The binder covers a lysine-rich helix and the loops on either side of it in a HeH/LEM domain-containing protein from Alcaligenaceae. Binding effects are judged by computer, so all structures and outcomes here are predictions rather than measurements.

Target sequence: MKILYTTKHQDIPAGLSVRNPQYFEKPEQGVKAVYVDGDYPNIVQAYQGLGVDVEVVTIGDAEQAPVDPTDMGLPALRKHLKALGIEFDPKATKDELLALLPPKE

Starting antibody Fv: VH: QVQLVQSGAEVKKPGSSVKVSCKASGYTFTDAYIHWVRQAPGQGLEWMGEIQPSSGATDYNQRFKGRVTITADESTSTAYMELSSLRSEDTAVYYCARSIYDLEGAFDIWGQGTLVTVSS VL: DIVMTQTPLSLSVTPGQPASISCRSSQSLQFGNEFTGLHWYLQKPGQSPQLLIYEVSNRFSGVPDRFSGSGSGTDFTLKISRVEAEDVGVYYCMQVLIHPFTFGQGTKLEIK

Computed backbone of the complex, before any changes:
Amino acid sequence: MKILYTTKHQDIPAGLSVRNPQYFEKPEQGVKAVYVDGDYPNIVQAYQGLGVDVEVVTIGDAEQAPVDPTDMGLPALRKHLKALGIEFDPKATKDELLALLPPKE
Amino acid sequence: QVQLVQSGAEVKKPGSSVKVSCKASGYTFTDAYIHWVRQAPGQGLEWMGEIQPSSGATDYNQRFKGRVTITADESTSTAYMELSSLRSEDTAVYYCARSIYDLEGAFDIWGQGTLVTVSS
Amino acid sequence: DIVMTQTPLSLSVTPGQPASISCRSSQSLQFGNEFTGLHWYLQKPGQSPQLLIYEVSNRFSGVPDRFSGSGSGTDFTLKISRVEAEDVGVYYCMQVLIHPFTFGQGTKLEIK
């Protein structure tokens, strides 16, 4: 049995039994591997003390990678300008749209 | 009825060039982008580049590295894709497709495709 | 380049049964608060691709409501609630966040 300790309810990997780490009291029997989503040193130490492999993970969406505006597709760039409240010509070129972006701080 | 109609199939020798046309009708040609996508036999889809017909501005997939040139002629509502230094690996169906910003860059209208065969 | 990975690559379904197709990106397709650059296409045998779903979950005009899209970040799903014979073909996801735009490898749907 492989256990994932997480408080999250979405994006759970398949093949794992899920437990809420906030209610942890003691290690379960018959566990081959443990995955811990977050900072729960009590759970990590308890299973490591039994010789069980433990891995700390982060469950959820991948972090948004930094996107260089010059690499953006036009749909993304237009949405970005709209979210900033910047008006633009519907027929503006990519270079014209890039020129409307505020300086990066 | 919005449509994109492409030029006919071509058979080319290695080292030559091909130019495929894509004639738009049923909408204002300068209000949308034209994209080129290719599909090798039995394979998936590969984006080649795009053009904004109103300005002639282009952006290319660097995988083709200077072999592809995309142009547009406003007076005939026609886009063109030229692929140079042809190799057998360039044998594919070449599609043009339209995108409008109301659909967040999705390609809502596709041409019928143009088979380009490169053989000795 | 953003790599788009589809699973399964092939699937055979009895008519009337559901189907589910996964698309994973090598990085998040979300930028800012309100843009997720993911679209789905169907290429029926011998035809050009056609738009099914734009920006994750929006059905394109004329697409039956048995098709639905969902997902966020790097994980996206296309579902067909009841597969019909006309649904046969190859399904592609596409990202439009950054150039070059990239497609998944395709998922071939067949009738069992």

Numbering runs sequentially along each chain and follows no antibody scheme. Binder residues are marked VH or VL, and residues without a chain label belong to the target. Each step is compared with the parent, the best design up to that point.

## Step 1: VH Y101T and VL H99K

The variant with VH Y101T and VL H99K is predicted to be a weaker binder than the parent. In the parent, VH Tyr101 in CDR-H3 lies against Arg78. VL His99 in CDR-L3 rests on Gly73 and shares a main-chain hydrogen bond with Asp71.

The variant cannot be placed reliably on the target, so its contacts are unknown. Losing the rings, or bringing a lysine to an already basic surface, could explain the drop, but the two swaps cannot be separated. Neither is kept.

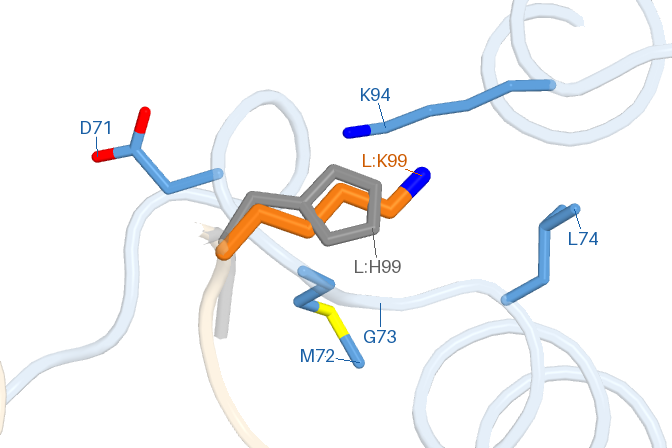
VL H99K overlaid on the parent's pose, with the old side chain gray, the new one orange, and target Asp71, Met72, Gly73, Leu74 and Lys94 blue. Only one of the repeated predictions is pictured each time, with dashes for its possible hydrogen bonds; the text goes by what most predictions agree on, which may be fewer bonds.

## Step 2: VL E34Y

The predicted effect of VL E34Y on binding is positive. VL Glu34 in CDR-L1 only grazes Lys79, despite their opposite charges. Tyrosine lies along the helix against Lys79, His80 and Ala83, and hydrogen-bonds to His80. Elsewhere, VH Tyr101 gains packing against Pro90 and a hydrogen bond to its backbone.

A broad ring with a polar tip seems to suit this stretch of helix better than an acid that forms no salt bridge. This variant becomes the parent.

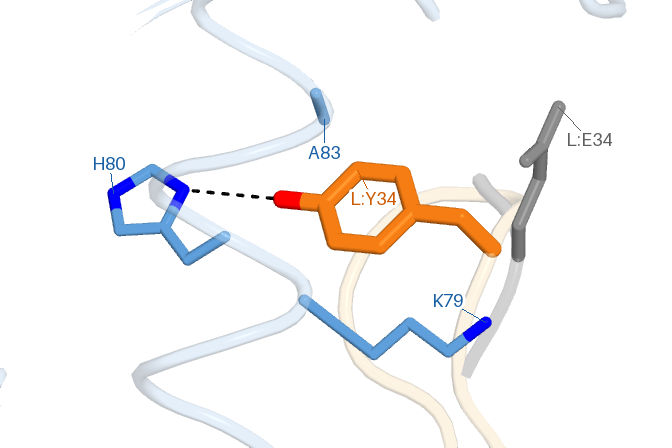
VL E34Y beside target Lys79, His80 and Ala83.

## Step 3: VL N33T and VL F35R

Following VL N33T and VL F35R, the binder is expected to hold the target less tightly. Both positions are in CDR-L1. VL Asn33 has no lasting contact with the target, whereas VL Phe35 covers Pro75, Ala76 and Lys79.

No dependable structure of the complex emerges for the variant. Arginine plausibly fits poorly on a largely nonpolar patch beside a lysine, although the threonine may also contribute. The parent stays.

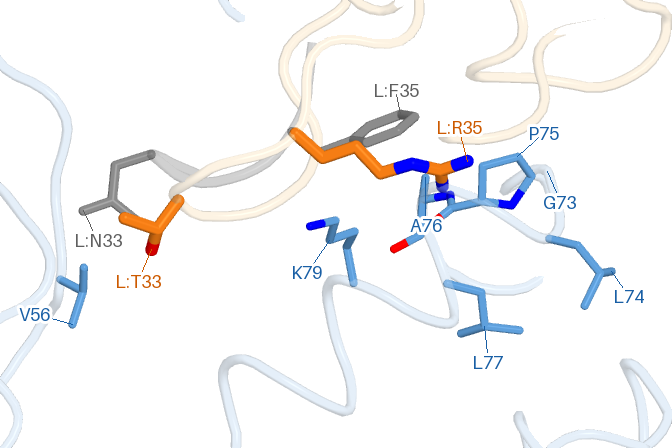
VL F35R and VL N33T overlaid on the parent's pose, with target residues including Pro75, Ala76 and Lys79.

## Step 4: VL F31L and VL H99Y

The computed binding outlook for VL F31L with VL H99Y is positive. VL Phe31 in CDR-L1 touches Val67, Met72 and His80, while the smaller leucine sits on Met72 and Ala76. VL Tyr99 retains the histidine's main-chain bond to Asp71 and its contact with Gly73. It also reaches Met72 and Lys94 and hydrogen-bonds to the backbone of Leu74.

Tyrosine's longer reach is a plausible source of the gain, but the binder also shifts on the target and neither swap is tested alone. Both carry forward.

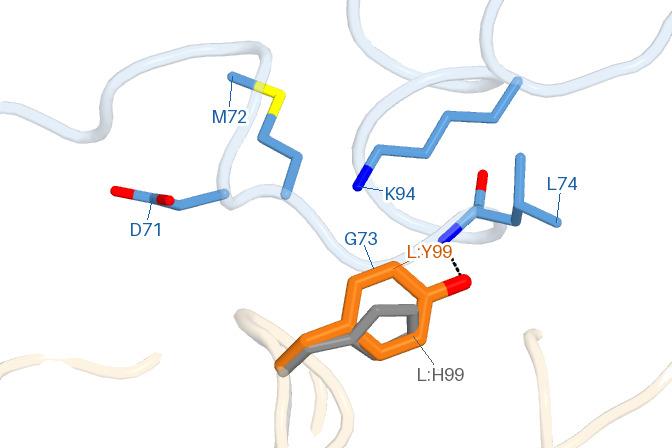
VL H99Y with target Asp71, Met72, Gly73, Leu74 and Lys94.

## Step 5: VL I98V

With VL I98V, the binder is predicted to bind much like the parent. VL Ile98 in CDR-L3 leans on Asp71. Valine, one carbon smaller, keeps that contact, and in a shifted pose both it and VL Leu97 meet Val67. Either branched side chain appears adequate here, and the added contacts bring no clear benefit. The parent keeps its isoleucine.

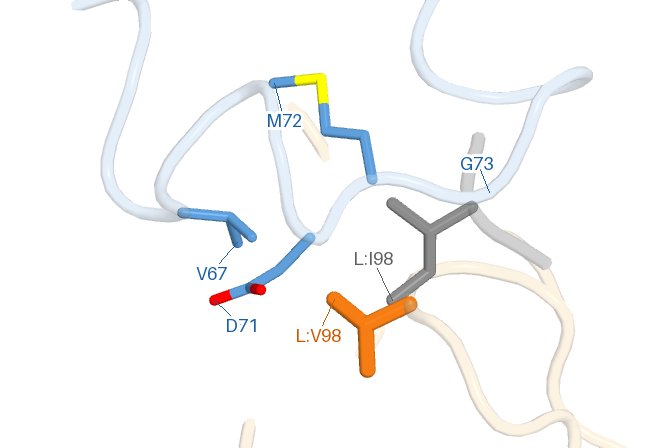
VL I98V near target Val67, Asp71, Met72 and Gly73.

## Step 6: VL Q30T

Modelled binding after VL Q30T is about the same. VL Gln30 in CDR-L1 makes a backbone hydrogen bond to Gln64. Threonine has no persistent target contact, while VL Ile98 picks up packing against Val67. The bond to Gln64 may be worth little, or the new packing may offset its loss. The swap is not kept.

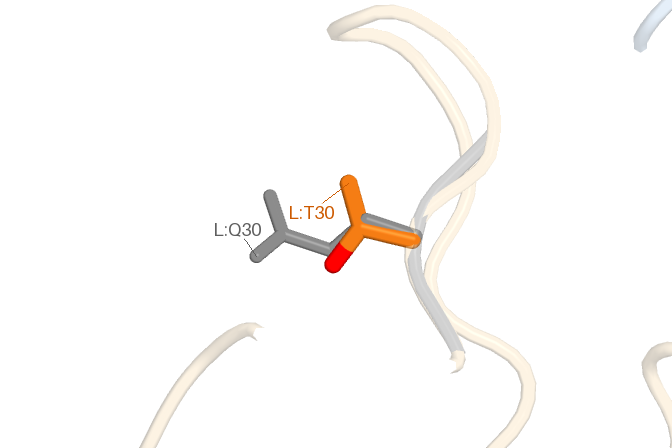
VL Q30T, with no target residue near enough to be drawn.

## Step 7: VH A57L and VL Y34Q

The variant with VH A57L and VL Y34Q is predicted to be a far weaker binder than the parent. VH Ala57 in CDR-H2 sits against Thr93, as does the leucine that replaces it. VL Gln34 keeps the contact with Ala83 but loses the tyrosine's packing against Lys79 and His80, along with the hydrogen bond to His80.

New contacts elsewhere do not compensate: VH Gln52 meets Thr93, VH Tyr101 hydrogen-bonds to Lys82, and VL Ser28 touches Gln64. Crowding at Thr93 and poorer coverage of the helix are both possible causes, and this step cannot distinguish them. Both swaps are dropped.

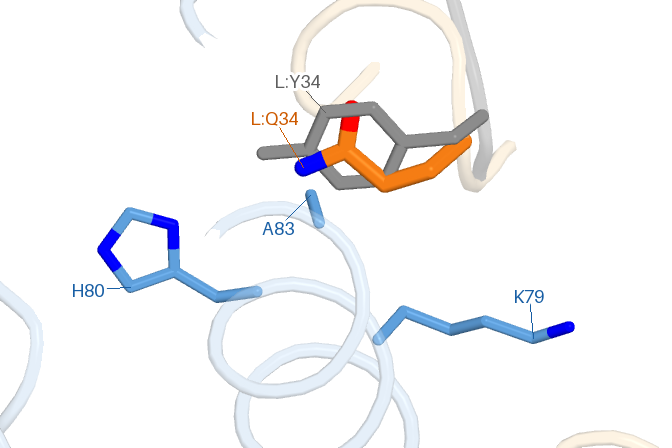
VL Y34Q beside target Lys79, His80 and Ala83.

## Step 8: VH Q52H

The computed effect of VH Q52H on binding is negative. VH Gln52 in CDR-H2 hydrogen-bonds to the backbone of Lys91. Histidine preserves that bond and adds packing against Thr93, so the contacts do not explain the loss. A rigid ring may adapt to this loop less easily than a flexible amide. Glutamine stays.

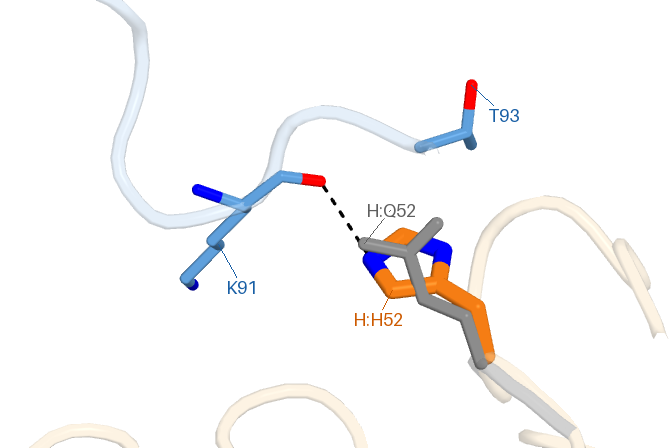
VH Q52H with target Lys91 and Thr93.

## Step 9: VH Y101F and VL Y34R

Following VH Y101F and VL Y34R, the binder is expected to hold the target about as tightly as the parent does. VH Tyr101 contacts Arg78 and Pro90 and hydrogen-bonds to the Pro90 backbone. Phenylalanine, lacking the hydroxyl, lies against Leu74, Pro75 and Arg78 instead. VL Arg34 only brushes Lys79 and Ala83, giving up the tyrosine's close packing and its bond to His80.

The pose shifts, and VL Leu31 now reaches His80. Gains and losses may cancel, so neither swap can be assumed neutral alone. The parent is unchanged.

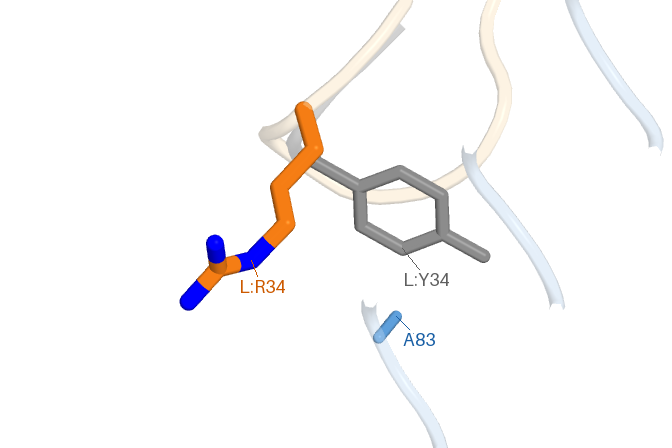
VL Y34R near target Ala83.

## Step 10: VL F101Y

For VL F101Y, the predicted binding outlook is neutral. VL Phe101 in CDR-L3 rests on Gly73. Tyrosine does the same and adds a hydrogen bond to the Leu74 backbone. A hydroxyl must give up bonds to water on entering an interface, which may be why this one brings no net gain. Phenylalanine is retained.

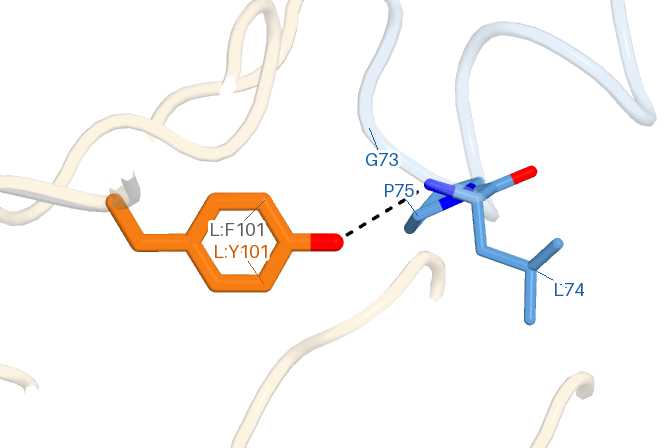
VL F101Y with target Gly73, Leu74 and Pro75.

## Step 11: VH S55Y

With VH S55Y, the binder is predicted to hold the target more loosely. VH Ser55 in CDR-H2 scarcely reaches Thr93. Tyrosine packs against that residue, and the binder moves on the target. The bulky ring may gain its local contact at the expense of the overall fit. The swap is dropped.

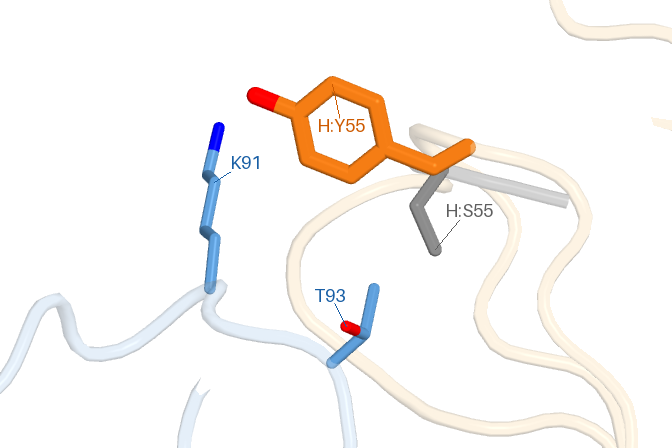
VH S55Y near target Lys91 and Thr93.

## Step 12: VH E50W and VL Y99R

Computed binding after VH E50W and VL Y99R is weaker. VH position 50 in CDR-H2 only skims Leu74, whether it holds glutamate or tryptophan. VL Arg99 keeps the main-chain bond to Asp71 and packs against that residue. However, it loses the tyrosine's contacts with Met72, Gly73 and Leu74, and brings a positive charge close to Lys94, where the ring previously packed.

The pose shifts, with VL Leu31 meeting His80 and VL Ile98 meeting Val67. Charge repulsion and lost packing are a reasonable explanation for the drop, though a cost from the tryptophan cannot be excluded. Neither swap is kept.

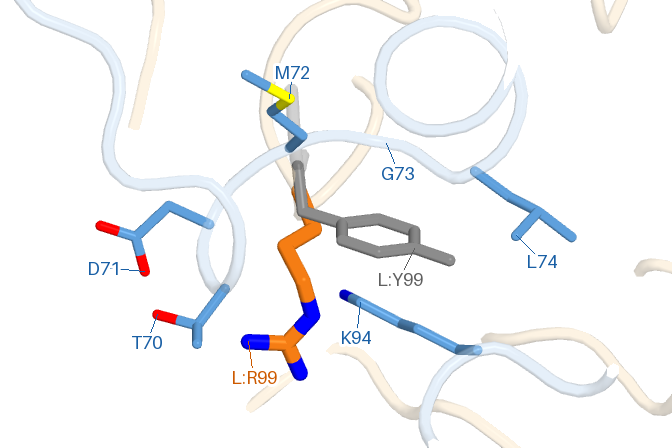
VL Y99R with target Thr70 through Leu74 and Lys94.

## Step 13: VH A57L

The variant with VH A57L alone is predicted to be a far weaker binder than the parent. Leucine touches Thr93 just as alanine does, but the binder shifts and VH Gln52 also meets Thr93. No lost contact accounts for so large a drop, and the likeliest reading is that the position has little room for a larger side chain.

This swap could therefore account for the loss in step 7, which leaves the effect of VL Y34Q unresolved. Alanine stays.

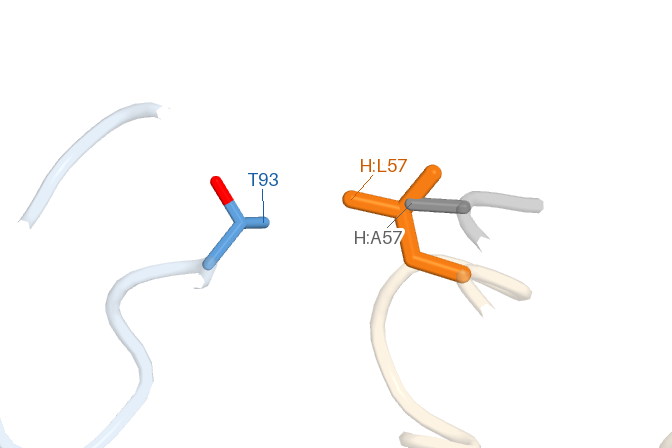
VH A57L beside target Thr93.

## Step 14: VH Y33D and VH E104L

The predicted effect of VH Y33D with VH E104L on binding is positive. In CDR-H1, VH Tyr33 lies against Leu74, whereas aspartate forms a salt bridge with Arg78. CDR-H3 makes the opposite trade: VH Glu104 has a salt bridge with Lys79, and leucine packs against that lysine instead. A lysine's long hydrocarbon stem can serve as a nonpolar surface, which may be why leucine suits it.

VH Gln52 now contacts Leu74 and loses its bond to the Lys91 backbone. VH Tyr101 gains contact with Phe88, and the salt bridge from VH Asp59 to Lys94 disappears. The improvement can only be credited to the pair, and both swaps enter the parent.

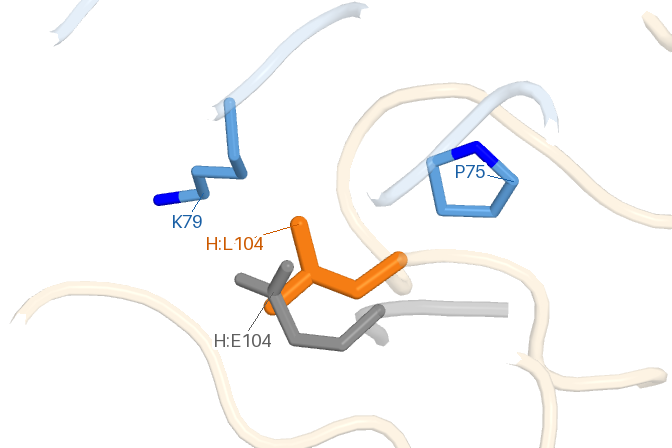
VH E104L with target Pro75 and Lys79.

## Step 15: VH T30D and VH E50L

The modelled binding outlook for VH T30D with VH E50L is neutral. Before and after the swaps, VH position 30 in CDR-H1 only grazes Lys91, and VH position 50 only grazes Leu74. The new aspartate makes no salt bridge. VL Phe101 gains contact with Pro75, while VL Tyr99 loses its packing against Met72 and Lys94. Both new side chains seem too loosely engaged to add much, and neither is kept.

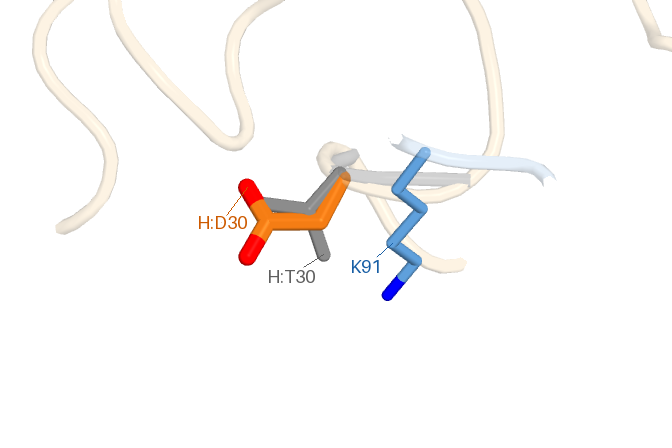
VH T30D near target Lys91.

## The best design

The design from step 14 ranks highest, with predicted binding far better than that of the start. It carries VH Y33D and E104L, together with VL F31L, E34Y and H99Y.

Final sequence: VH: QVQLVQSGAEVKKPGSSVKVSCKASGYTFTDADIHWVRQAPGQGLEWMGEIQPSSGATDYNQRFKGRVTITADESTSTAYMELSSLRSEDTAVYYCARSIYDLLGAFDIWGQGTLVTVSS VL: DIVMTQTPLSLSVTPGQPASISCRSSQSLQLGNYFTGLHWYLQKPGQSPQLLIYEVSNRFSGVPDRFSGSGSGTDFTLKISRVEAEDVGVYYCMQVLIYPFTFGQGTKLEIK

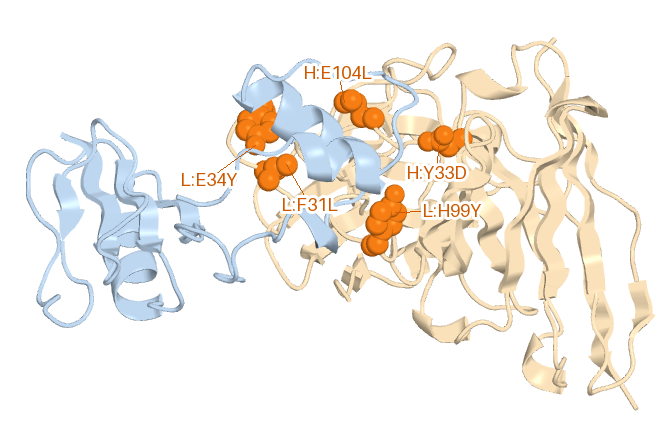
The whole final complex, with the target pale blue, the binder pale orange, and side chains that differ from the start shown as orange spheres.

## What this target wants from a binder

Along the helix, the predictions favor aromatic and nonpolar side chains. VL Tyr34, VL Phe35 and VH Leu104 gather around Lys79, VL Leu31 covers Met72 and Ala76, and VH Tyr101 spans Arg78, Phe88 and Pro90. Tyrosine in place of glutamate at VL position 34 is the only gain traced to a single swap. The best design uses acids where they can form salt bridges, with VH Asp31 at Lys91 and VH Asp33 at Arg78. An acid that is merely near a lysine shows no evident benefit.

The stretch from Asp71 to Leu74 is held by main-chain hydrogen bonds from VL Leu97 and VL Tyr99, with the rings of VL Tyr99 and VL Phe101 over Gly73. At the loop from Lys91 to Thr93, the predictions favor a flexible glutamine at VH position 52 and small residues at VH positions 55 and 57.

The clearest thing to avoid is bulk facing Thr93, above all leucine at VH position 57. Replacing the ring at VL position 35 or 99 with a positively charged side chain also looks unfavorable, although that evidence comes only from paired swaps. An added contact or hydrogen bond does not by itself ensure stronger predicted binding.